The target is sconC, a subunit of the SCF E3 ubiquitin ligase complex.

Target sequence: MSGQVTLQSSDQVNITVERAVAERSMLIKNLLEDLGESEEPVPIPNVNESVLKKVIEWCTHHKNDPQTTGEEDDNRRRTTEIDEWDQKFMQVDQEMLFEIILAANYLDIKALLDVGCKTVANMIKGKSPEEIRKTFNIQNDFTPEEEDQIRRENEWAEDR

Starting minibinder sequence: NEFDPALYLYEYLKVKLKKLYKKIKKREKELEKLIEKEEENNDEEIKEKIKRLKFIIRKNKKKFQIFYIIFNFVEDELEDLEEEEEERRRRRR

This is the structural model for those sequences.
């Protein structure tokens, strides 16, 4: 019944965790219920080892949290209030924060997603419009040359 | 109140998401054309362009997903705040 589950990151690293930890993810819980007992690793696409370890760290700490549902949980935490452990957990660079948010959404870990989004909300508190734009516009993911190449190949997009 | 960072972020992300969606769709069409061209002409330069474009599309889609998640969170927060203010006004009036 309860046991261990092996998860496989997108970069092919196997991580074995308690089933209770893994089942904080509703995606994994439903998959395990459908597949029954299997020794095969559960592949987690698009979540590399470092991000997956962060997610597992969170789920391990929150393994025994009380289960709450729906709007009551949202209402209790709809302000930007985050407990001390979660605050320390989210002391990561912005790229990792966004990866954790994406992973929590994919894995359907609502409480982790909520903490991640509240962390983003706290980042914009007291900031000017320009500072907020910098926060979300800073990630220029391509070199100027890559941007130019893409633009040249897609120049019909200037339909203004 | 005066300036609301959550409302500003909501409106900013709304515009950003629309622009990013259009960019992704344009690049997906370009990818289709390159794949057809590569099937006709087995050219290493075309293969490299395909690889690079797939990477760019993947990064754009990841950014879109992240912004979409944050956008929905901020929208829900704004709706909750509006409901609280309306309920408070009813009780005091």
């Amino acid at each position: 019944m309860s046991g261990q589950v092996t998860l496989q990151s997108s970069d092919q690293v196997n991580i074995t965790v308690e089933r209770a930890v893994a089942e904080r993810s509703m995606l994994i819980k439903n998959l395990l219920e459908d597949l029954g007992e299997s020794e095969e690793p559960v592949p987690i696409p698009n979540v590399n080892e470092s991000v997956l370890k962060k997610v597992i760290e969170w789920c391990t700490h929150h393994k025994n949290d009380p289960q709450t549902t729906g709007e009551e949980d949202d209402n209790r935490r709809r302000t930007t209030e985050i407990d001390e452990w979660d605050q320390k957990f989210m002391q990561v660079d912005q790229e990792m924060l966004f990866e954790i948010i994406l992973a929590a959404n994919y894995l359907d870990i609502k409480a982790l997603l909520d903490v991640g989004c509240k962390t983003v909300a706290n980042m914009i508190k007291g900031k000017s419009p320009e500072e907020i734009r910098k926060t979300f516009n800073i990630q220029n993911d391509f070199t100027p040359e890559e941007e130019d190449q893409i633009r040249r190949e897609n120049e019909w997009a200037e339909d203004r | 109140n005066e300036f609301d960072p959550a409302l500003y972020l909501y409106e900013y992300l709304k515009v950003k998401l629309k622009k990013l969606y259009k960019k992704i769709k344009k690049r997906e069409k370009e990818l289709e054309k390159l794949i057809e061209k590569e099937e006709e002409n087995n050219d290493e330069e075309i293969k490299e362009k395909i690889k690079r474009l797939k990477f760019i599309i993947r990064k754009n889609k990841k950014k879109f997903q992240i912004f979409y998640i944050i956008f929905n969170f901020v929208e829900d927060e704004l709706e909750d705040l509006e409901e609280e203010e309306e309920e408070r006004r009813r009780r005091r009036r």

All structures and changes in binding described here are computed predictions, not measurements.

## Round 1

The binder's D80, in helix 2, only grazes the target's R78. What does D80→E do?

Result: Predicted binding is essentially unchanged, and D80 stays. The longer glutamate brushes the target's R76 instead, so one marginal contact seems to replace another.

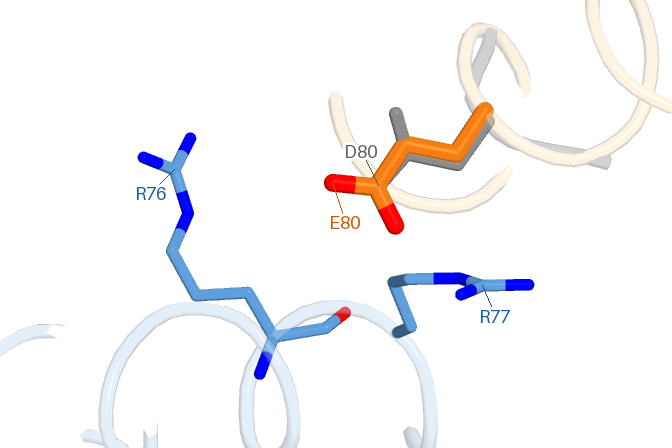
D80→E near the target's R76 and R77, with the old side chain gray, the new one orange and target residues blue. Only one of the repeated predictions is pictured each time, with dashes for its possible hydrogen bonds; some don't hold up in repeat predictions, and the text doesn't count them.

## Round 2

The binder's F3 rests on the target's P129 and I132, K59 on F142, and I69 on I101, L102 and N105. How do F3→Y, K59→I and I69→T fare together?

Result: Predicted binding is greatly reduced, and the set is dropped. No reliable bound arrangement emerges. A small, polar threonine may cover I69's largely nonpolar patch poorly, but the three effects cannot be separated.

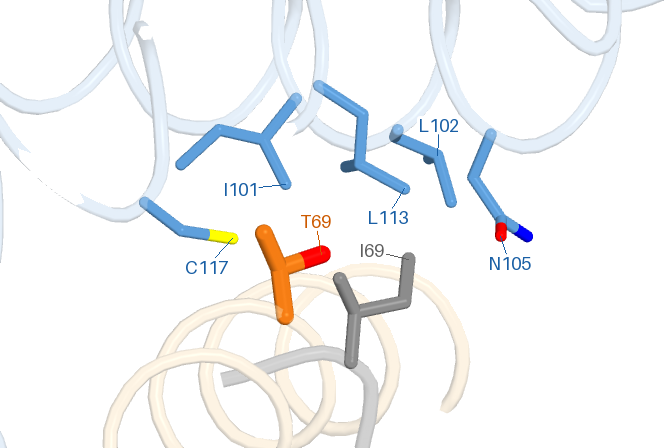
I69→T overlaid on the earlier pose, beside the target's I101, L102 and N105.

## Round 3

In binder helix 1, L13 skims the target's F136, K16 hydrogen-bonds to N137, and K26 has no lasting contact. What follows from L13→F, K16→R and K26→L?

Result: The trio is predicted to destabilize the complex and is not kept. R16 lies against the target's F142, while F13 and L26 find no stable partner. The binder shifts, gaining contacts through K19 and K22 but losing the packing of F3 and P5, perhaps a poor trade.

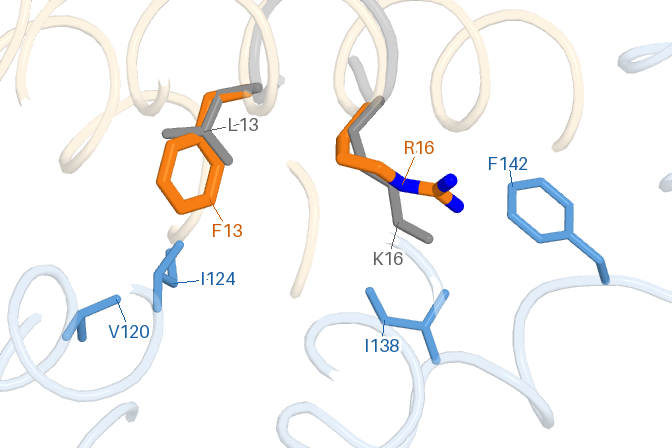
K16→R and L13→F with the target's V120, I124, I138 and F142.

## Round 4

The binder's F3 contacts the target's P129 and I132, Y12 lies along R133, and K19 has no regular partner. What about F3→I, Y12→S and K19→E?

Result: Predicted binding is reduced, so all three are discarded. I3 loses contact, and S12 and E19 barely reach the target. As the binder moves, its Y8 also lets go of R133. Losing both tyrosine contacts with this arginine is a plausible cause.

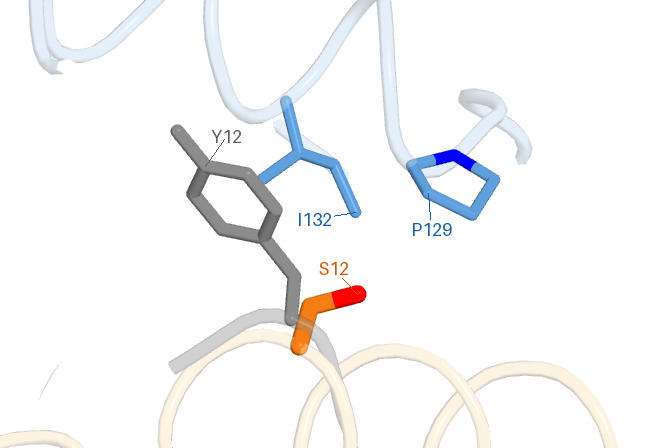
Y12→S near the target's P129 and I132.

## Round 5

The binder's L9 packs against the target's I124 and F136, K26 makes no steady contact, and E84 forms a salt bridge with R78. What happens with L9→H, K26→E and E84→Q?

Result: These substitutions are predicted to destabilize the complex severely, and none is retained. H9 hydrogen-bonds to the target's A121 backbone and still touches I124, but leaves F136. Q84 meets R78 without the charge pairing, and the binder's F3 and P5 lose their packing. A polar histidine in a hydrophobic site may account for part of the loss.

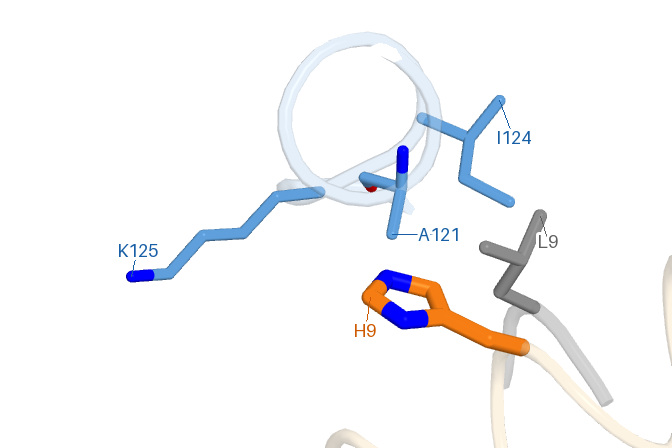
L9→H beside the target's A121, I124 and K125.

## Round 6

F73, in binder helix 2, sits against the target's C117 and K118. What is the effect of F73→W?

Result: Predicted binding stays about level, and F73 remains. Tryptophan keeps both contacts and adds a hydrogen bond to the target's D114. However, the binder repositions and its Y8 loses R133, which may cancel the gain.

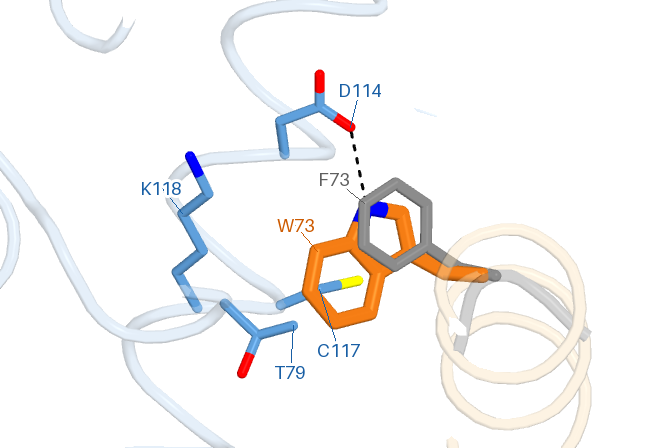
F73→W among the target's T79, D114, C117 and K118.

## Round 7

The binder's P5 rests on the target's I124, while E30 just reaches N154 and E77 grazes R78 and T79. How do P5→L, E30→H and E77→Y perform?

Result: Predicted binding is reduced, and the set is left behind. H30 gains the target's E153 and Y77 gains T80, but L5 only brushes I124, and the binder's F3 loses its packing. The start of helix 1 may sit less well without proline, though this round does not isolate that.

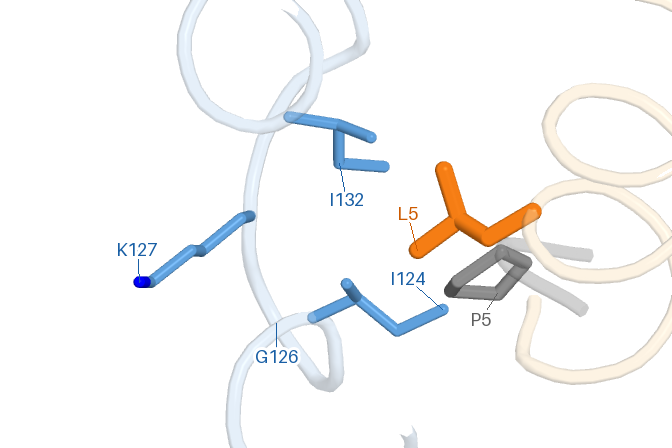
P5→L near the target's I124, G126, K127 and I132.

## Round 8

The binder's Q65 leans on the target's L102. Does Q65→E matter?

Result: With predicted binding about the same, Q65 is kept. The pose adjusts, but the similarly shaped glutamate still meets L102, suggesting that this contact depends little on charge.

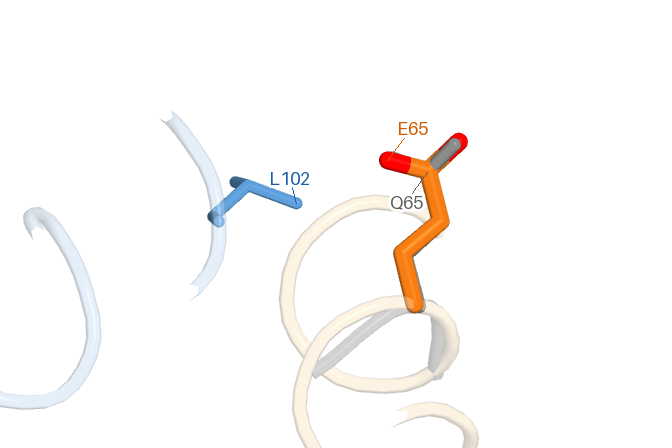
Q65→E against the target's L102.

## Round 9

I66, in binder helix 2, packs against the target's F98 and L102. What does I66→L change?

Result: Predicted binding is improved, and this becomes the best design so far. L66 holds both contacts and adds the target's I101. Leucine branches farther from the backbone, which probably suits this hydrophobic patch, and it also favors a helix. The gain comes despite a shift that costs some contacts, including the salt bridge from the binder's K63 to the target's D141.

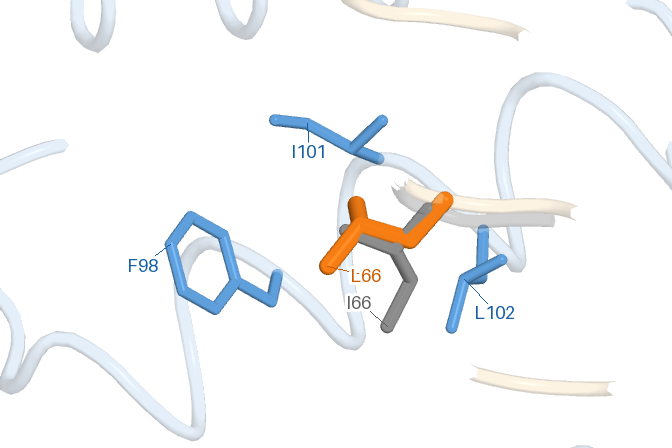
I66→L with the target's F98, I101 and L102.

## Round 10

In the design now carrying L66, the binder's L53 has no consistent target contact. What does L53→F bring?

Result: Predicted binding is effectively unchanged, so L53 stays. The ring reaches the target's I150, and the binder's Y12 gains a hydrogen bond to N137. These additions apparently contribute little overall.

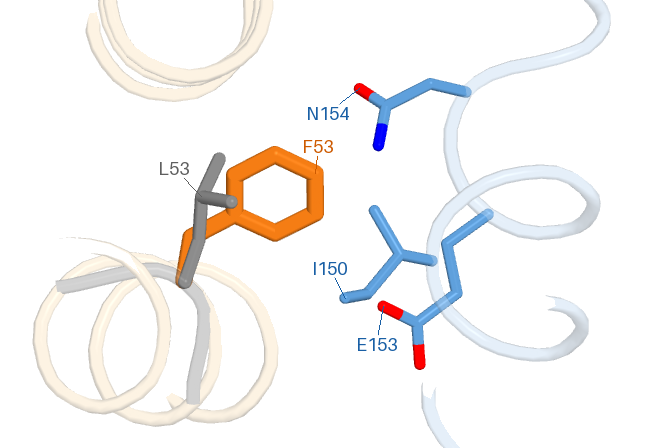
L53→F near the target's I150, E153 and N154.

## Round 11

The binder's P5 still lies on the target's I124. What does P5→E do alone?

Result: It is predicted to destabilize the complex and is set aside. E5 moves to the target's K125 and hydrogen-bonds to the G126 backbone, while the binder's F3 loses its hold on P129 and I132. As with leucine here, the likely explanation is that compact proline seats this end of the helix better.

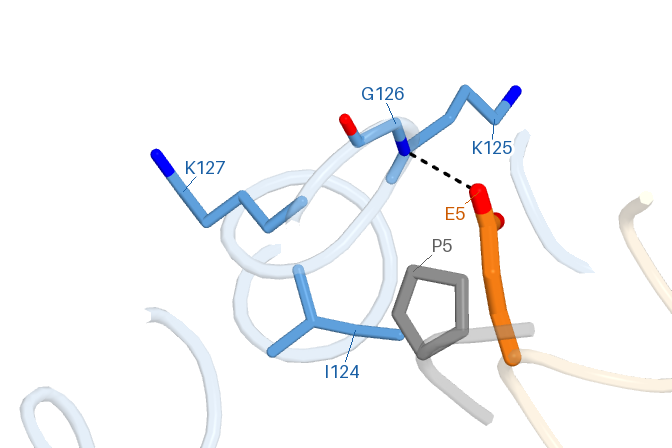
P5→E beside the target's I124, K125, G126 and K127.

## Round 12

K33, in binder helix 1, makes no lasting contact with the target. How does K33→I fare?

Result: Predicted binding hardly moves, and the lysine is retained. Isoleucine also stays clear of the target, which probably explains the indifference.

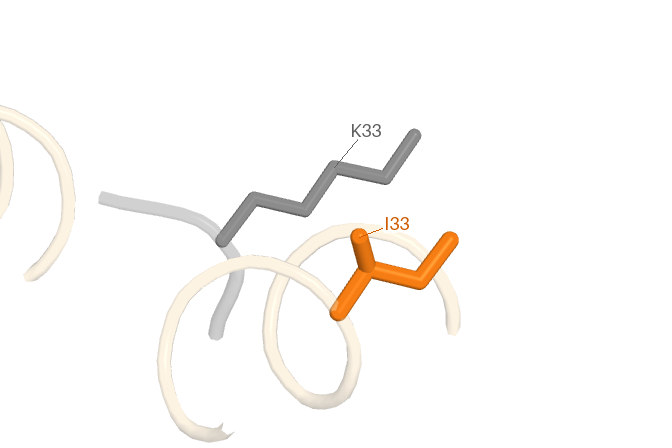
K33→I, with no target residue near enough to be drawn.

## Round 13

The binder's E11 touches the target's I150 and the like-charged E153, I69 contacts I101 and N105, and F73 covers C117 and K118. What comes of E11→D, I69→K and F73→L?

Result: Predicted binding is sharply reduced, and none of the three is adopted. The model finds no dependable pose. A charge at position 69 and a lost ring at 73 could both hurt. This second large loss involving a polar replacement for I69 casts suspicion on that change without proving it responsible.

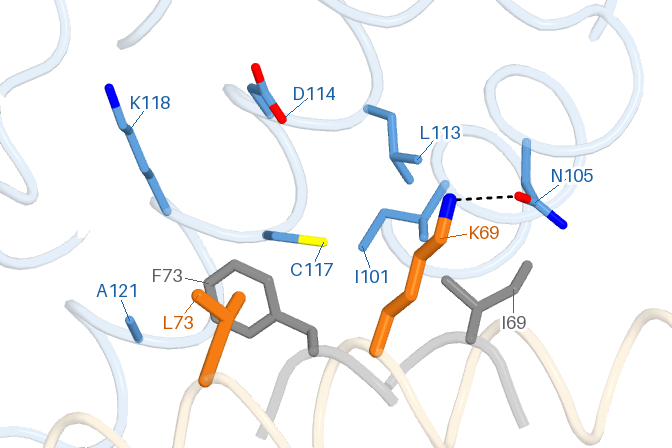
I69→K and F73→L by the target's I101, N105, C117 and K118.

## Round 14

The binder's N1 has no steady partner, L7 meets the target's N154, and K16 now forms a salt bridge with D141. What about N1→Y, L7→V and K16→S?

Result: Predicted binding is roughly unchanged, and the best design so far stands. Y1 and V7 make only glancing contacts. S16 gives up the salt bridge but touches the target's F142, and the binder's Y12 hydrogen-bonds to N137. The bridge appears dispensable, at least in this combination.

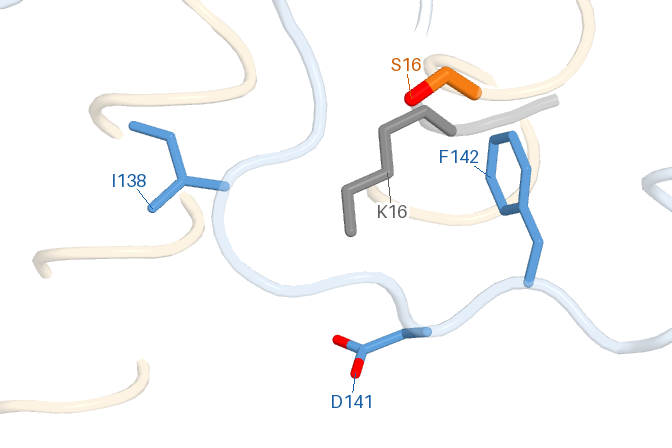
K16→S near the target's I138, D141 and F142.

## Round 15

The binder's L9 nestles against the target's I124 and F136. What is the effect of L9→I?

Result: This substitution is predicted to destabilize the complex greatly, so L9 stays. I9 keeps both partners and adds the target's I132, while the binder's P5 loses I124. The contacts hardly explain so large a drop. Together with the histidine variant, it suggests that this site needs leucine's particular shape.

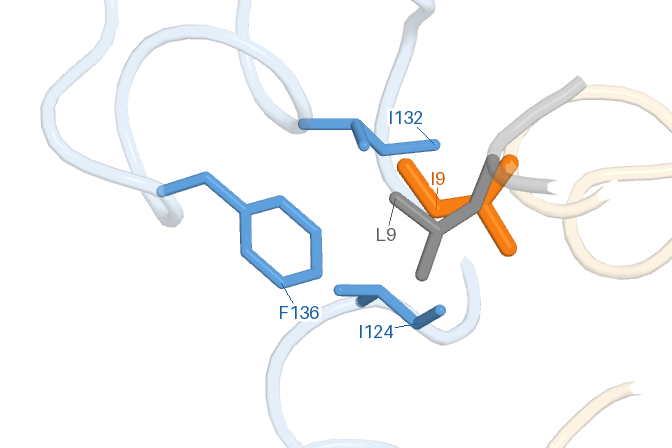
L9→I with the target's I124, I132 and F136.

## Round 16

The binder's L7 lies against the target's N154. How does L7→I compare?

Result: Predicted binding is virtually unchanged, and L7 is kept. Like valine earlier, isoleucine only skims N154, so this contact probably matters little.

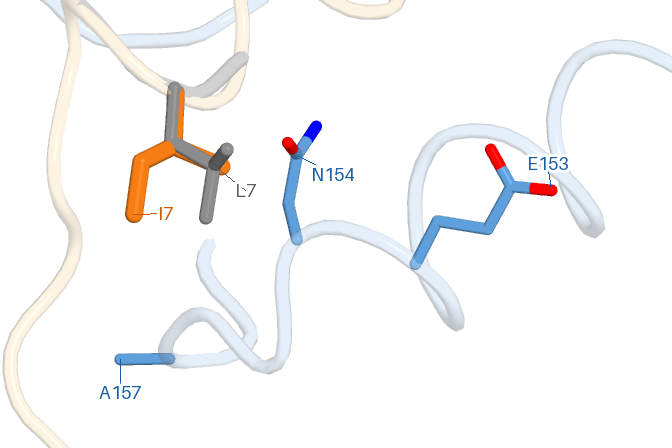
L7→I near the target's E153, N154 and A157.

## Round 17

The binder's F3 packs against the target's S128, P129 and I132, E11 sits by I150 and E153, and E77 grazes T80. What follows from F3→Y, E11→K and E77→R?

Result: The combination is predicted to stabilize the complex, and all three are carried forward. R77 hydrogen-bonds to the target's R78 backbone and packs against T80. K11 only brushes N154, but removes a negative charge beside E153. Y3 has no stable contact, while the binder's E2 gains K125 and L9 gains I132. Relieved repulsion and the new hydrogen bond may both help, though no single substitution can be credited.

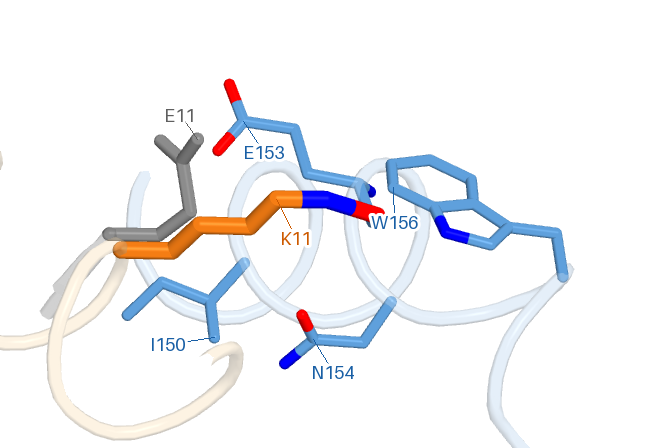
E11→K near the target's I150, E153, N154 and W156.

## What this target wants

The best design overall carries I66→L, F3→Y, E11→K and E77→R. Its predicted binding is greatly improved over the start, and its interface is modelled with confidence.

Final sequence: NEYDPALYLYKYLKVKLKKLYKKIKKREKELEKLIEKEEENNDEEIKEKIKRLKFIIRKNKKKFQLFYIIFNFVEDRLEDLEEEEEERRRRRR

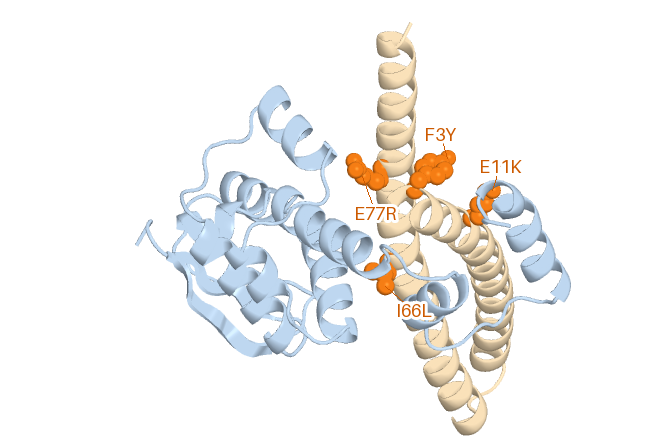
The final complex, with the target pale blue, the binder pale orange and side chains that differ from the start as orange spheres.

In binder helix 1, the predictions favor proline at 5 against the target's I124, and leucine at 9 against I124, I132 and F136. The binder's Y8 and Y12 lie along the target's R133, with Y8 supplying a hydrogen bond.

In helix 2, they favor leucine at 66 on the target's F98, I101 and L102. Beside it, the binder's nonpolar I69 and I70 cover the target's I101 and F136, and an aromatic residue at 73, phenylalanine or tryptophan, covers C117 and K118.

Around this core, the binder's K19 and K62 pair with the target's E146 and E99. Lysine at 11 and arginine at 77 are favored as part of a set with Y3. Binder positions 7, 33, 53, 65 and 80 tolerate the changes tried.

The predictions argue against replacing P5 or L9 and, less certainly, against a polar residue at 69 or a small one at 12. An added contact or hydrogen bond is not enough for a predicted gain, especially when it displaces existing packing.